# Designing a minibinder against TauD

The target was TauD, a taurine dioxygenase from Cyanophyceae.

Target sequence: MNALYVVMLYGVEVPPEGLDGQPHTTEFIDMLEAYNKLDKEQQKLLENISLYQKAPVFSKEAIDIPKKVHPIVSTHKVTGQKGLYMGSYGAVPVGMENEPEKGKEFVQDLFETVLTRTPIYSHVWQKGDVLFWDNSQVMHRGLPYDATKYKRVALRLGVVDNLEAES

Starting binder sequence: QRRANVSVARMPLEELLGLVPVELDVDDEDEDVEEIAVKDTPDGYRLIAQKLRYVPEDEWVQF

The two are predicted to dock like this:
Amino acid sequence: MNALYVVMLYGVEVPPEGLDGQPHTTEFIDMLEAYNKLDKEQQKLLENISLYQKAPVFSKEAIDIPKKVHPIVSTHKVTGQKGLYMGSYGAVPVGMENEPEKGKEFVQDLFETVLTRTPIYSHVWQKGDVLFWDNSQVMHRGLPYDATKYKRVALRLGVVDNLEAES
Amino acid sequence: QRRANVSVARMPLEELLGLVPVELDVDDEDEDVEEIAVKDTPDGYRLIAQKLRYVPEDEWVQF
Repeated sequence: MNALYVVMLYGVEVPPEGLDGQPHTTEFIDMLEAYNKLDKEQQKLLENISLYQKAPVFSKEAIDIPKKVHPIVSTHKVTGQKGLYMGSYGAVPVGMENEPEKGKEFVQDLFETVLTRTPIYSHVWQKGDVLFWDNSQVMHRGLPYDATKYKRVALRLGVVDNLEAES
Repeated sequence: QRRANVSVARMPLEELLGLVPVELDVDDEDEDVEEIAVKDTPDGYRLIAQKLRYVPEDEWVQF
């Protein structure tokens, strides 16, 4: 096992606002729901496709995790539920290495489908908020704030299976 | 309506630090520096804790 199980974020110091009068937020997408909102034809197509992942963006410095190949359609080992595990926009479909522009377009088109069909949960930060999630089932992004005006301090805790990371 | 896969709570910093089995110096004068602490648990997991200052580029990610 070399997948990240749980991620926690905690707001130590939180900007009172984001950019352009918007609140400071982190956004989340349920990737089980994203899978279930695909057409049956697309679900079947994706079952046979795997991605090369870039190294995970977990740490800039200390943890050098090699690229992994993983199916786009994941199956949860305990619940048996299917979801999408897309990693990042930089993922590359297996078998399209010699057609990089088509590979990028495929991944981008799938991301756009997910983003248009699947509800986005937007969390407005307050100091002391604790967020945690099953990283195998959730995709997320942080939204910007004016770092010239505000300081932001967060704690992130990740739980990973230690034994399979060396492969 | 809330999403089933993200849990939300709220607590003071001192309460959080008492629950987390990893020590980070949150009050360090160099709070602009990202800190990384790593602890291996007896039951075969690795805990990785970071102090983060900046939002990464506005990209969707699944670790």

All structures and outcomes described here were computed predictions, and none was confirmed by experiment.

## The binder's loops and third strand

The first mutant was V26L+D58E. In the starting binder, which served as the baseline, Val26 rested against target Val12 and Leu155, while Asp58 formed a salt bridge with target Arg141. The modelled interface was essentially unchanged, so the baseline stayed. Leu26 found no steady partner and Glu58 only grazed the target, suggesting that neither original loop contact was essential.

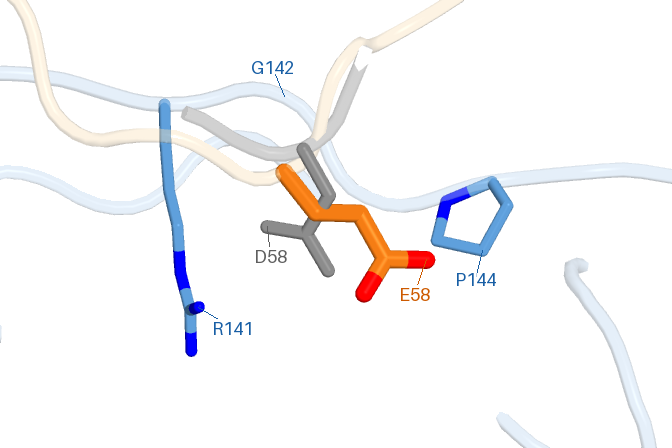
D58E is shown beside target Arg141 and Gly142, with the old side chain gray, the new one orange and target residues blue. Each close-up shows one of several predicted models, with close polar atoms joined by dashes; the discussion ignores those that don't recur across predictions.

Q50E altered the binder's third strand, where Gln50 paired backbones with target Arg156 and also hydrogen-bonded to that arginine and to the backbone of target Phe58. The modelled interface held level. Glu50 kept the pairing, packed against Phe58 and formed a salt bridge with Arg156, apparently an even exchange of polar interactions.

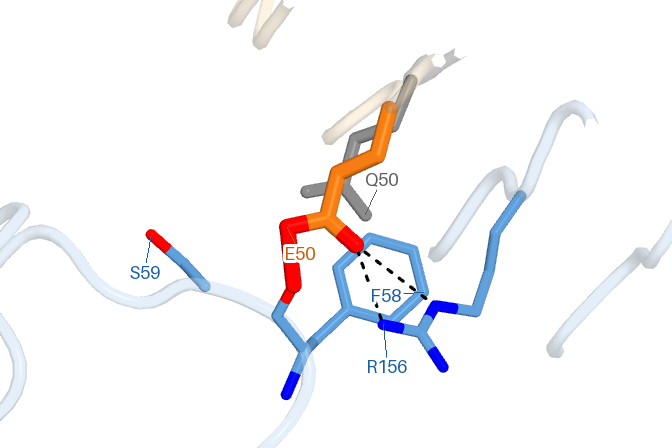
Q50E is shown with target Phe58, Ser59 and Arg156.

Q1S+Y54N changed two binder loop residues: Gln1 had no steady contact, and Tyr54 brushed target Tyr145 and Ala147. The modelled interface improved, and this mutant became the baseline. Ser1 remained free, while Asn54 only skimmed target Tyr145 and Arg152. These contacts did not explain the gain, and neither mutation was tested alone.

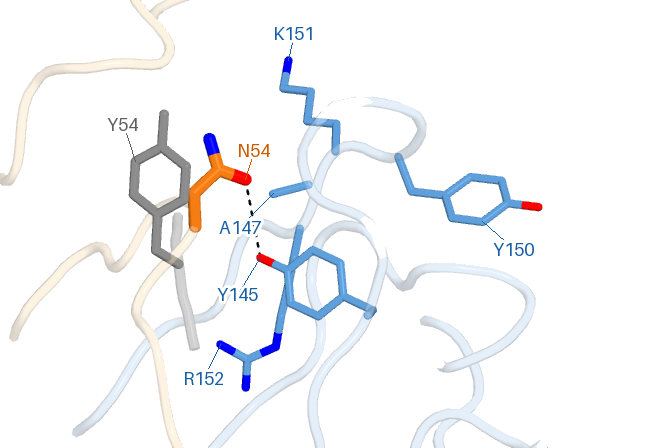
Y54N appears among target Tyr145, Ala147 and Arg152.

R46N+I48Q returned to the third strand. Binder Arg46 and Ile48 paired backbones with target Val160 and Gly158, and packed against target Asn162 and Phe58, respectively. The modelled interface deteriorated, and the pair was dropped. Both new residues preserved the backbone bonds but lost the packing. Polar glutamine was probably a poorer neighbor for an aromatic ring than isoleucine, although shortening residue 46 may also have mattered.

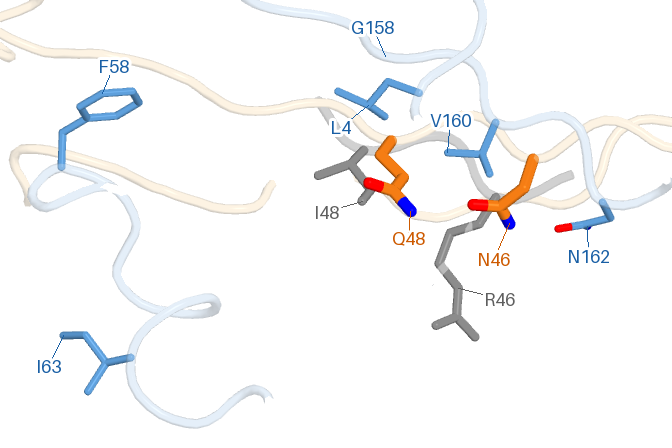
R46N+I48Q is drawn with target Phe58, Gly158, Val160 and Asn162.

Q50E+K51R replaced binder Gln50, which lay against target Phe58 and Arg156, and Lys51, which leaned on target Val153 and Leu155. No appreciable change in the modelled interface followed. Glu50 again formed its salt bridge, and Arg51 kept the lysine's partners, plausibly because both side chains offer a long hydrocarbon stem.

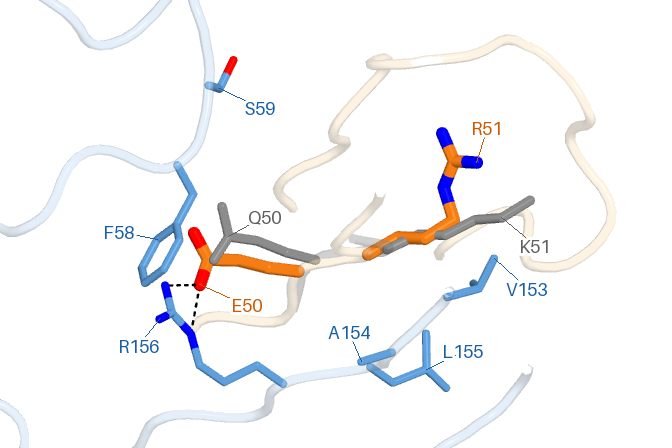
Q50E+K51R is shown near target Phe58, Val153, Leu155 and Arg156.

## The approach to the helix and the surface around target Arg156

In P12L+E57V, both original binder residues made only glancing contacts: Pro12, just before the helix, with target Tyr10, and Glu57 with target Arg141 and Gly142. The modelled interface deteriorated relative to the baseline. Leu12 reached target Met8 and Leu157, while Val57 stayed peripheral. However, binder Ser7 lost its backbone pairing with target Phe132, and Asn5 and Val6 beside it also lost contacts. Removing a rigid proline may have shifted the first strand, though its effect was not isolated.

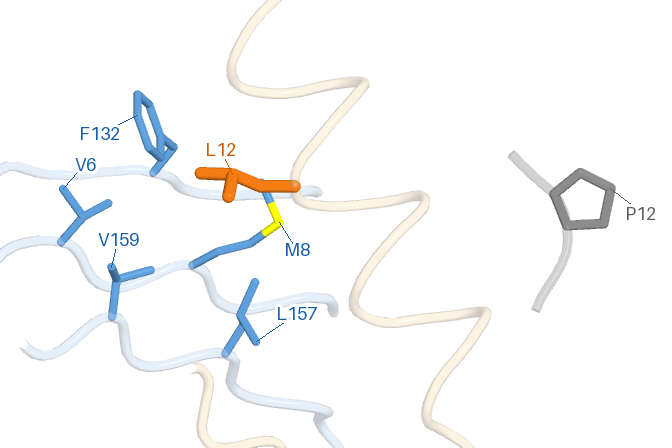
P12L is shown near target Met8, Phe132 and Leu157, with the old binder laid onto the new pose.

L52H+E59M involved binder Leu52, which paired backbones with target Ala154 and packed against it and Arg156, and binder Glu59, which grazed target His140 and Arg141. With these mutations the modelled interface deteriorated. His52 retained the backbone bond and the Arg156 contact but stopped packing against Ala154, and Met59 met target Tyr89. A flat, polar ring may have fitted this site less well than leucine, but either mutation could have been responsible.

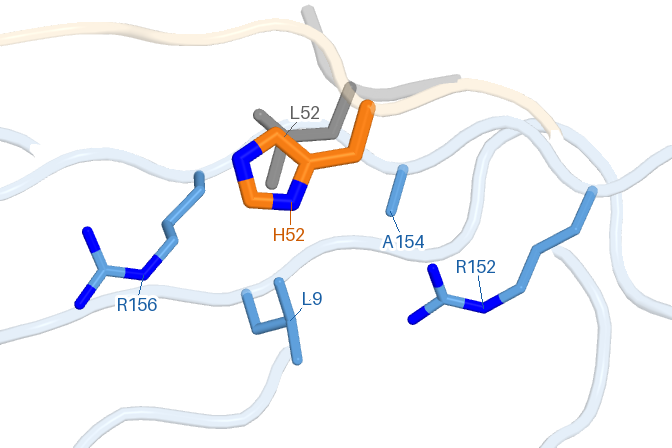
L52H appears beside target Ala154 and Arg156.

Q50I put a hydrophobic residue in place of binder Gln50, the hydrogen-bonding partner of target Phe58 and Arg156. The modelled interface neither improved nor deteriorated. Ile50 kept the backbone pairing and the Phe58 packing, so the glutamine's side-chain hydrogen bonds seemed dispensable.

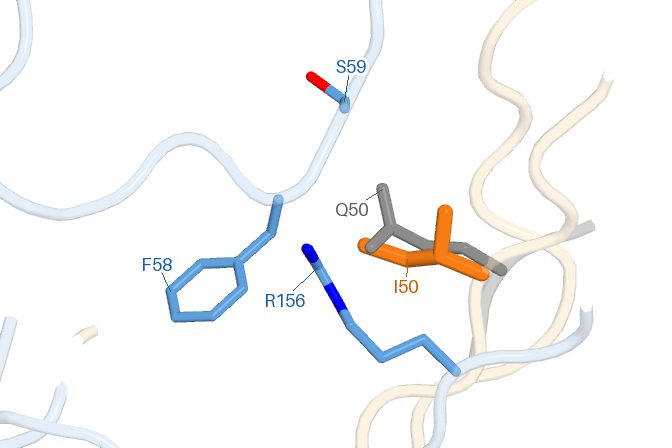
Q50I is drawn with target Phe58, Ser59 and Arg156.

## The binder's C-terminal tail

P56Y changed a proline in the binder's tail that had no lasting contact with the target. The modelled interface improved, and the mutation joined Q1S+Y54N in the baseline. Tyr56 lay against a target loop at Gly142, Leu143 and Tyr145. Binder Asn54 and Val55 gained hydrogen bonds to target Arg152, and binder Glu57 gained a salt bridge with target Arg156. The broad ring probably covered unused surface, while removing proline's backbone constraint may have let its neighbors settle.

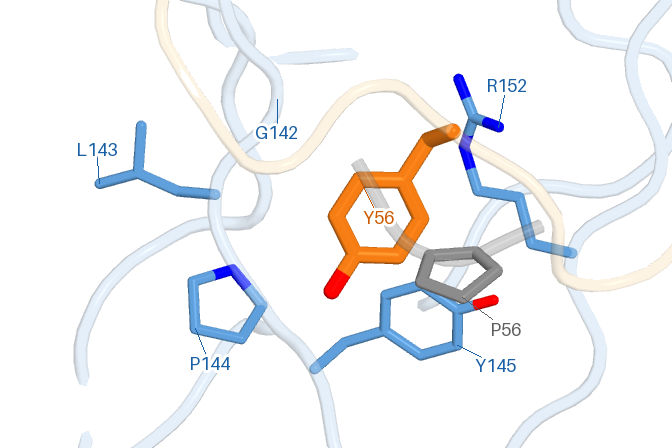
P56Y is shown against target Gly142, Leu143 and Tyr145, with the old binder laid onto the new pose.

L52N+F63Q replaced binder Leu52, which now packed only against target Arg156, and the terminal Phe63, which nestled among target Leu4, Val7, Pro56, Phe58, His140 and Arg156. The modelled interface deteriorated, so neither mutation was kept. Both amides lost the packing, leaving Asn52 with a backbone bond to target Ala154 and Gln63 with one to target Asn135. Taking the ring out of a largely hydrophobic pocket was a likely cost, although its share could not be separated from that of L52N.

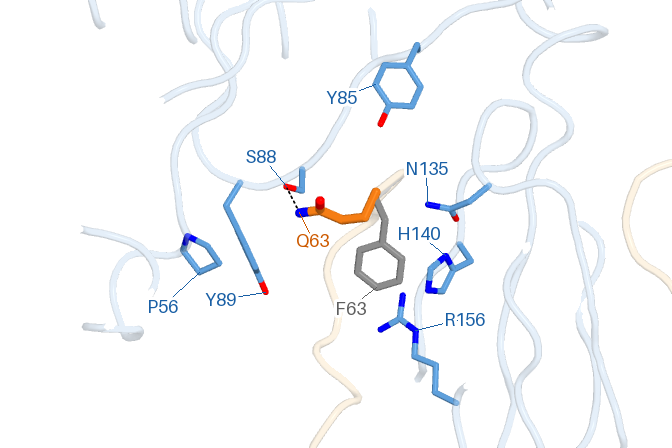
F63Q appears among target Pro56, Tyr85, Asn135, His140 and Arg156.

## The binder's N-terminal loop and first strand

In N5G+V20L, binder Asn5 had hydrogen-bonded to target Asp30 and Gln137 and touched Val138, while binder Val20 had just reached target Leu157. The modelled interface improved, and both mutations were carried forward. Gly5 and Leu20 made only faint contacts, but binder Ala4 now packed against target Ile29 and Asp30, and binder Val38 against target Glu61. Glycine's flexibility may have let the loop sit more comfortably, though Leu20 could also have contributed.

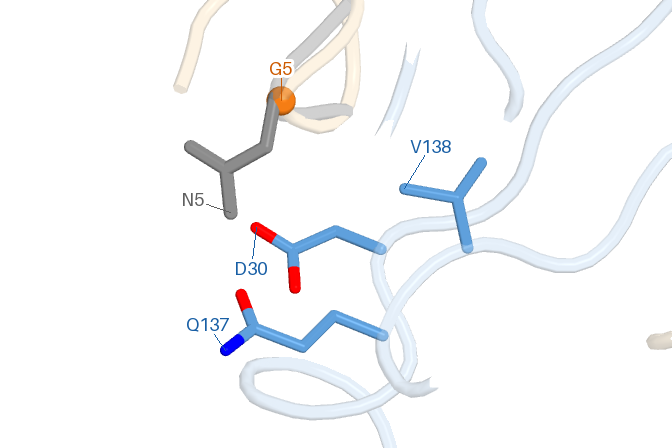
N5G is drawn beside target Asp30, Gln137 and Val138.

S7Y+L47I altered two binder strands. Ser7 paired backbones with target Phe132 and packed against it, while Leu47 touched target Val159. The modelled interface stayed about where it had been, as did the baseline. Tyr7 preserved the serine's contacts, and Ile47 switched to target Leu157. Position 7 probably worked mainly through its backbone, which would explain its tolerance of a much larger side chain.

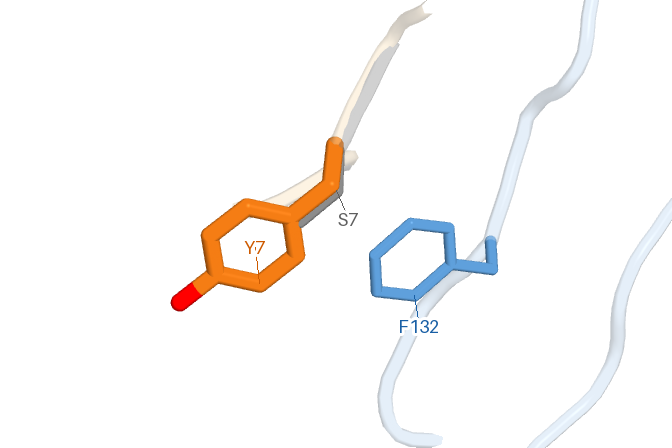
S7Y is shown with target Phe132.

R10F+E59D replaced binder Arg10, which formed a salt bridge with target Asp129, hydrogen-bonded to target Gln126 and packed against it and Gly128. Binder Glu59 rested on target Tyr89. The modelled interface deteriorated sharply. Phe10 retained only the Gly128 contact, and neighboring Met11 came away from target Val130, whereas Asp59 still touched Tyr89. The likelier cause was the loss of arginine's charge and hydrogen-bond donors, which a phenyl ring cannot supply, but R10F was not tested alone.

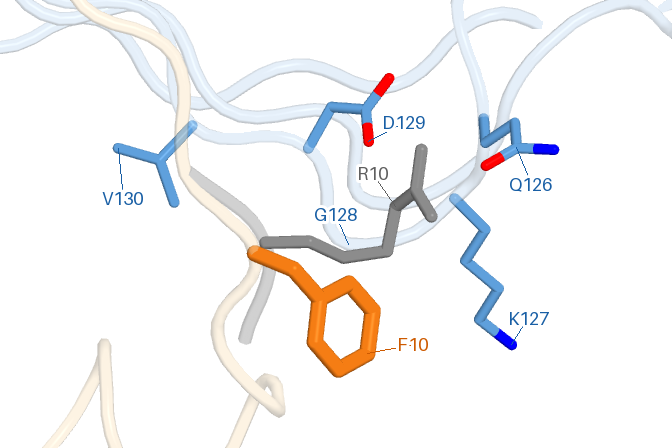
R10F appears near target Gln126, Gly128 and Asp129.

## The binder's helix and the surfaces near target Phe58 and Leu155

L13T+I48M changed binder Leu13, a helix residue lying against target Tyr10, and Ile48, which packed against target Phe58. Here the modelled interface deteriorated. Thr13 kept its contacts and added a hydrogen bond to Tyr10, while Met48 held its backbone pairing but moved from Phe58 to target Ile63. As with I48Q, losing the Phe58 contact accompanied a setback, hinting that branched isoleucine suited this spot, although both mutants carried a second mutation.

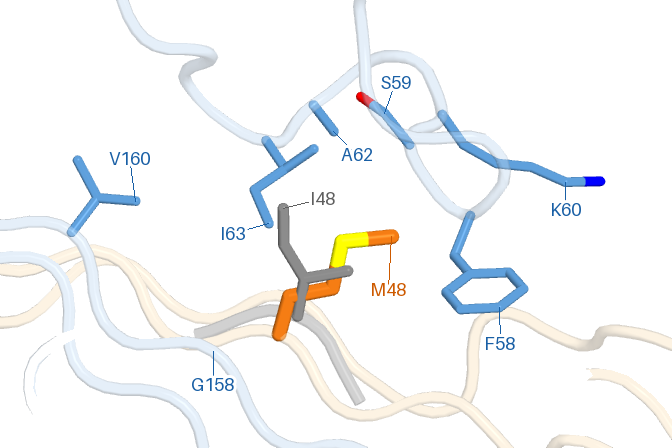
I48M is drawn with target Phe58, Ile63 and Gly158.

V26L was then tried alone, in a baseline where binder Val26 touched target Leu155. It made little difference to the modelled interface. Leu26 scarcely reached that leucine, and binder Lys51 lost its contact with it, again suggesting that this patch contributed little.

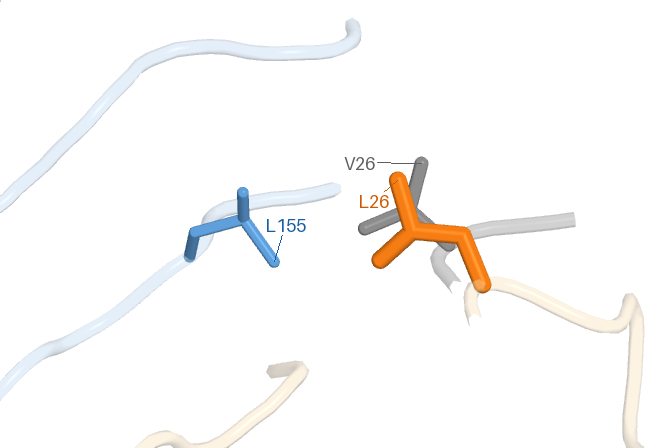
V26L is shown beside target Leu155.

Q50E recurred in this baseline, where binder Gln50 still hydrogen-bonded to target Phe58 and Arg156. The modelled interface remained comparable. Glu50 formed the salt bridge with Arg156 and a hydrogen bond to the backbone of target Ser59. The cost of stripping water from a charged group may have offset the attraction.

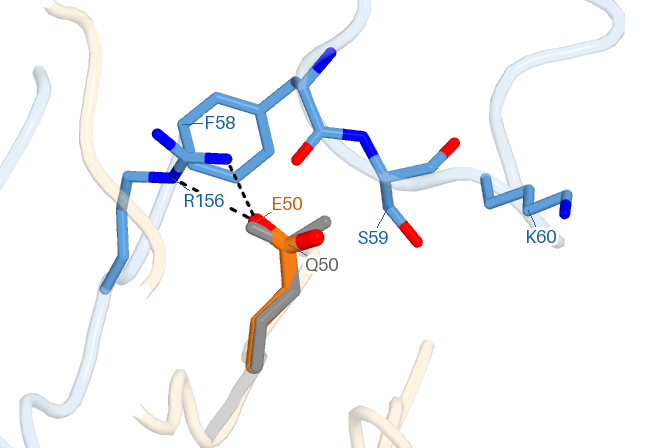
Q50E appears with target Phe58, Ser59, Lys60 and Arg156.

E35N+Q50E combined the same replacement of Gln50 with one in the binder's second strand, where Glu35 hydrogen-bonded to target Ser59 and lay against the like-charged target Glu61. The modelled interface showed no clear change, and the baseline stood. Asn35 had no steady contact, while Glu50 again bridged to target Arg156. Relief from repulsion may have balanced the lost contacts.

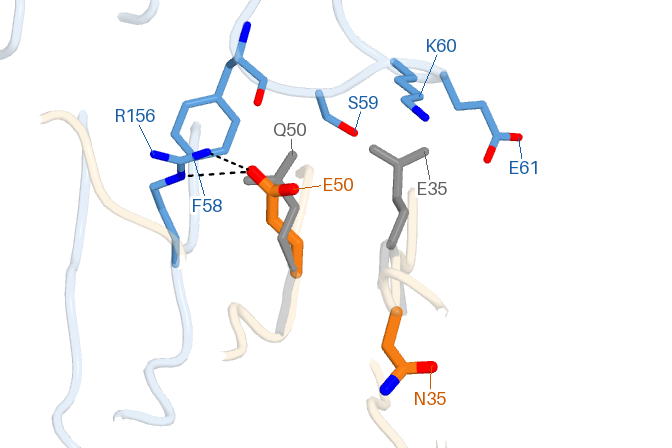
E35N+Q50E is drawn with target Phe58, Ser59, Glu61 and Arg156.

## The interface as a whole

The best design carried Q1S+N5G+V20L+Y54N+P56Y. Its modelled interface was greatly improved over that of the start and was predicted with confidence.

Final binder sequence: SRRAGVSVARMPLEELLGLLPVELDVDDEDEDVEEIAVKDTPDGYRLIAQKLRNVYEDEWVQF

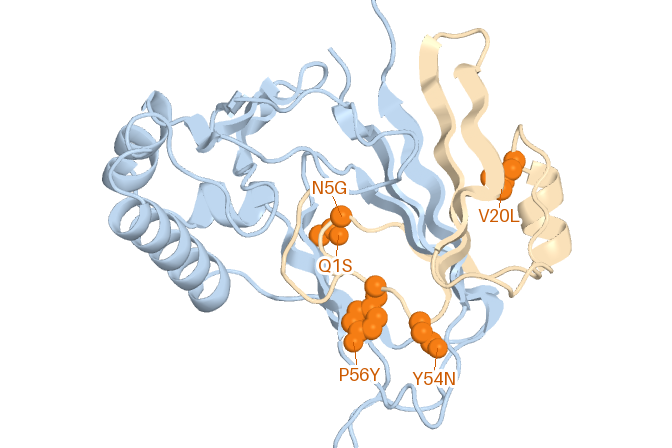
The whole final complex is shown with the target pale blue, the binder pale orange and the side chains that differ from the start as orange spheres.

The predictions favored a binder that paired backbones with two target strands: binder Ser7 and Ala9 with target Phe132 and Val130, and binder residues 44 to 52 with the target stretch from Ala154 to Asn162. The binder's tail supplied extensive packing, including through Trp60 and Gln62, which were never varied.

Among binder side chains, the clearest preference was for tyrosine over proline at 56, against the target loop from Gly142 to Tyr145. Paired mutations also pointed to a positive hydrogen-bond donor at 10 facing target Asp129, a branched hydrophobic residue at 48 against target Phe58, leucine at 52 and an aromatic ring at 63. Glycine at 5 and asparagine at 54 each belonged to a favorable pair, while positions 7, 26 and 50 tolerated the alternatives tried.

The predictions argued against making the hydrophobic anchors polar, stripping the charge from binder Arg10 or, more tentatively, replacing binder Pro12. Adding a salt bridge at position 50 brought no predicted benefit. The favored designs kept their anchors and strand pairing while bringing more of their loops into contact with the target.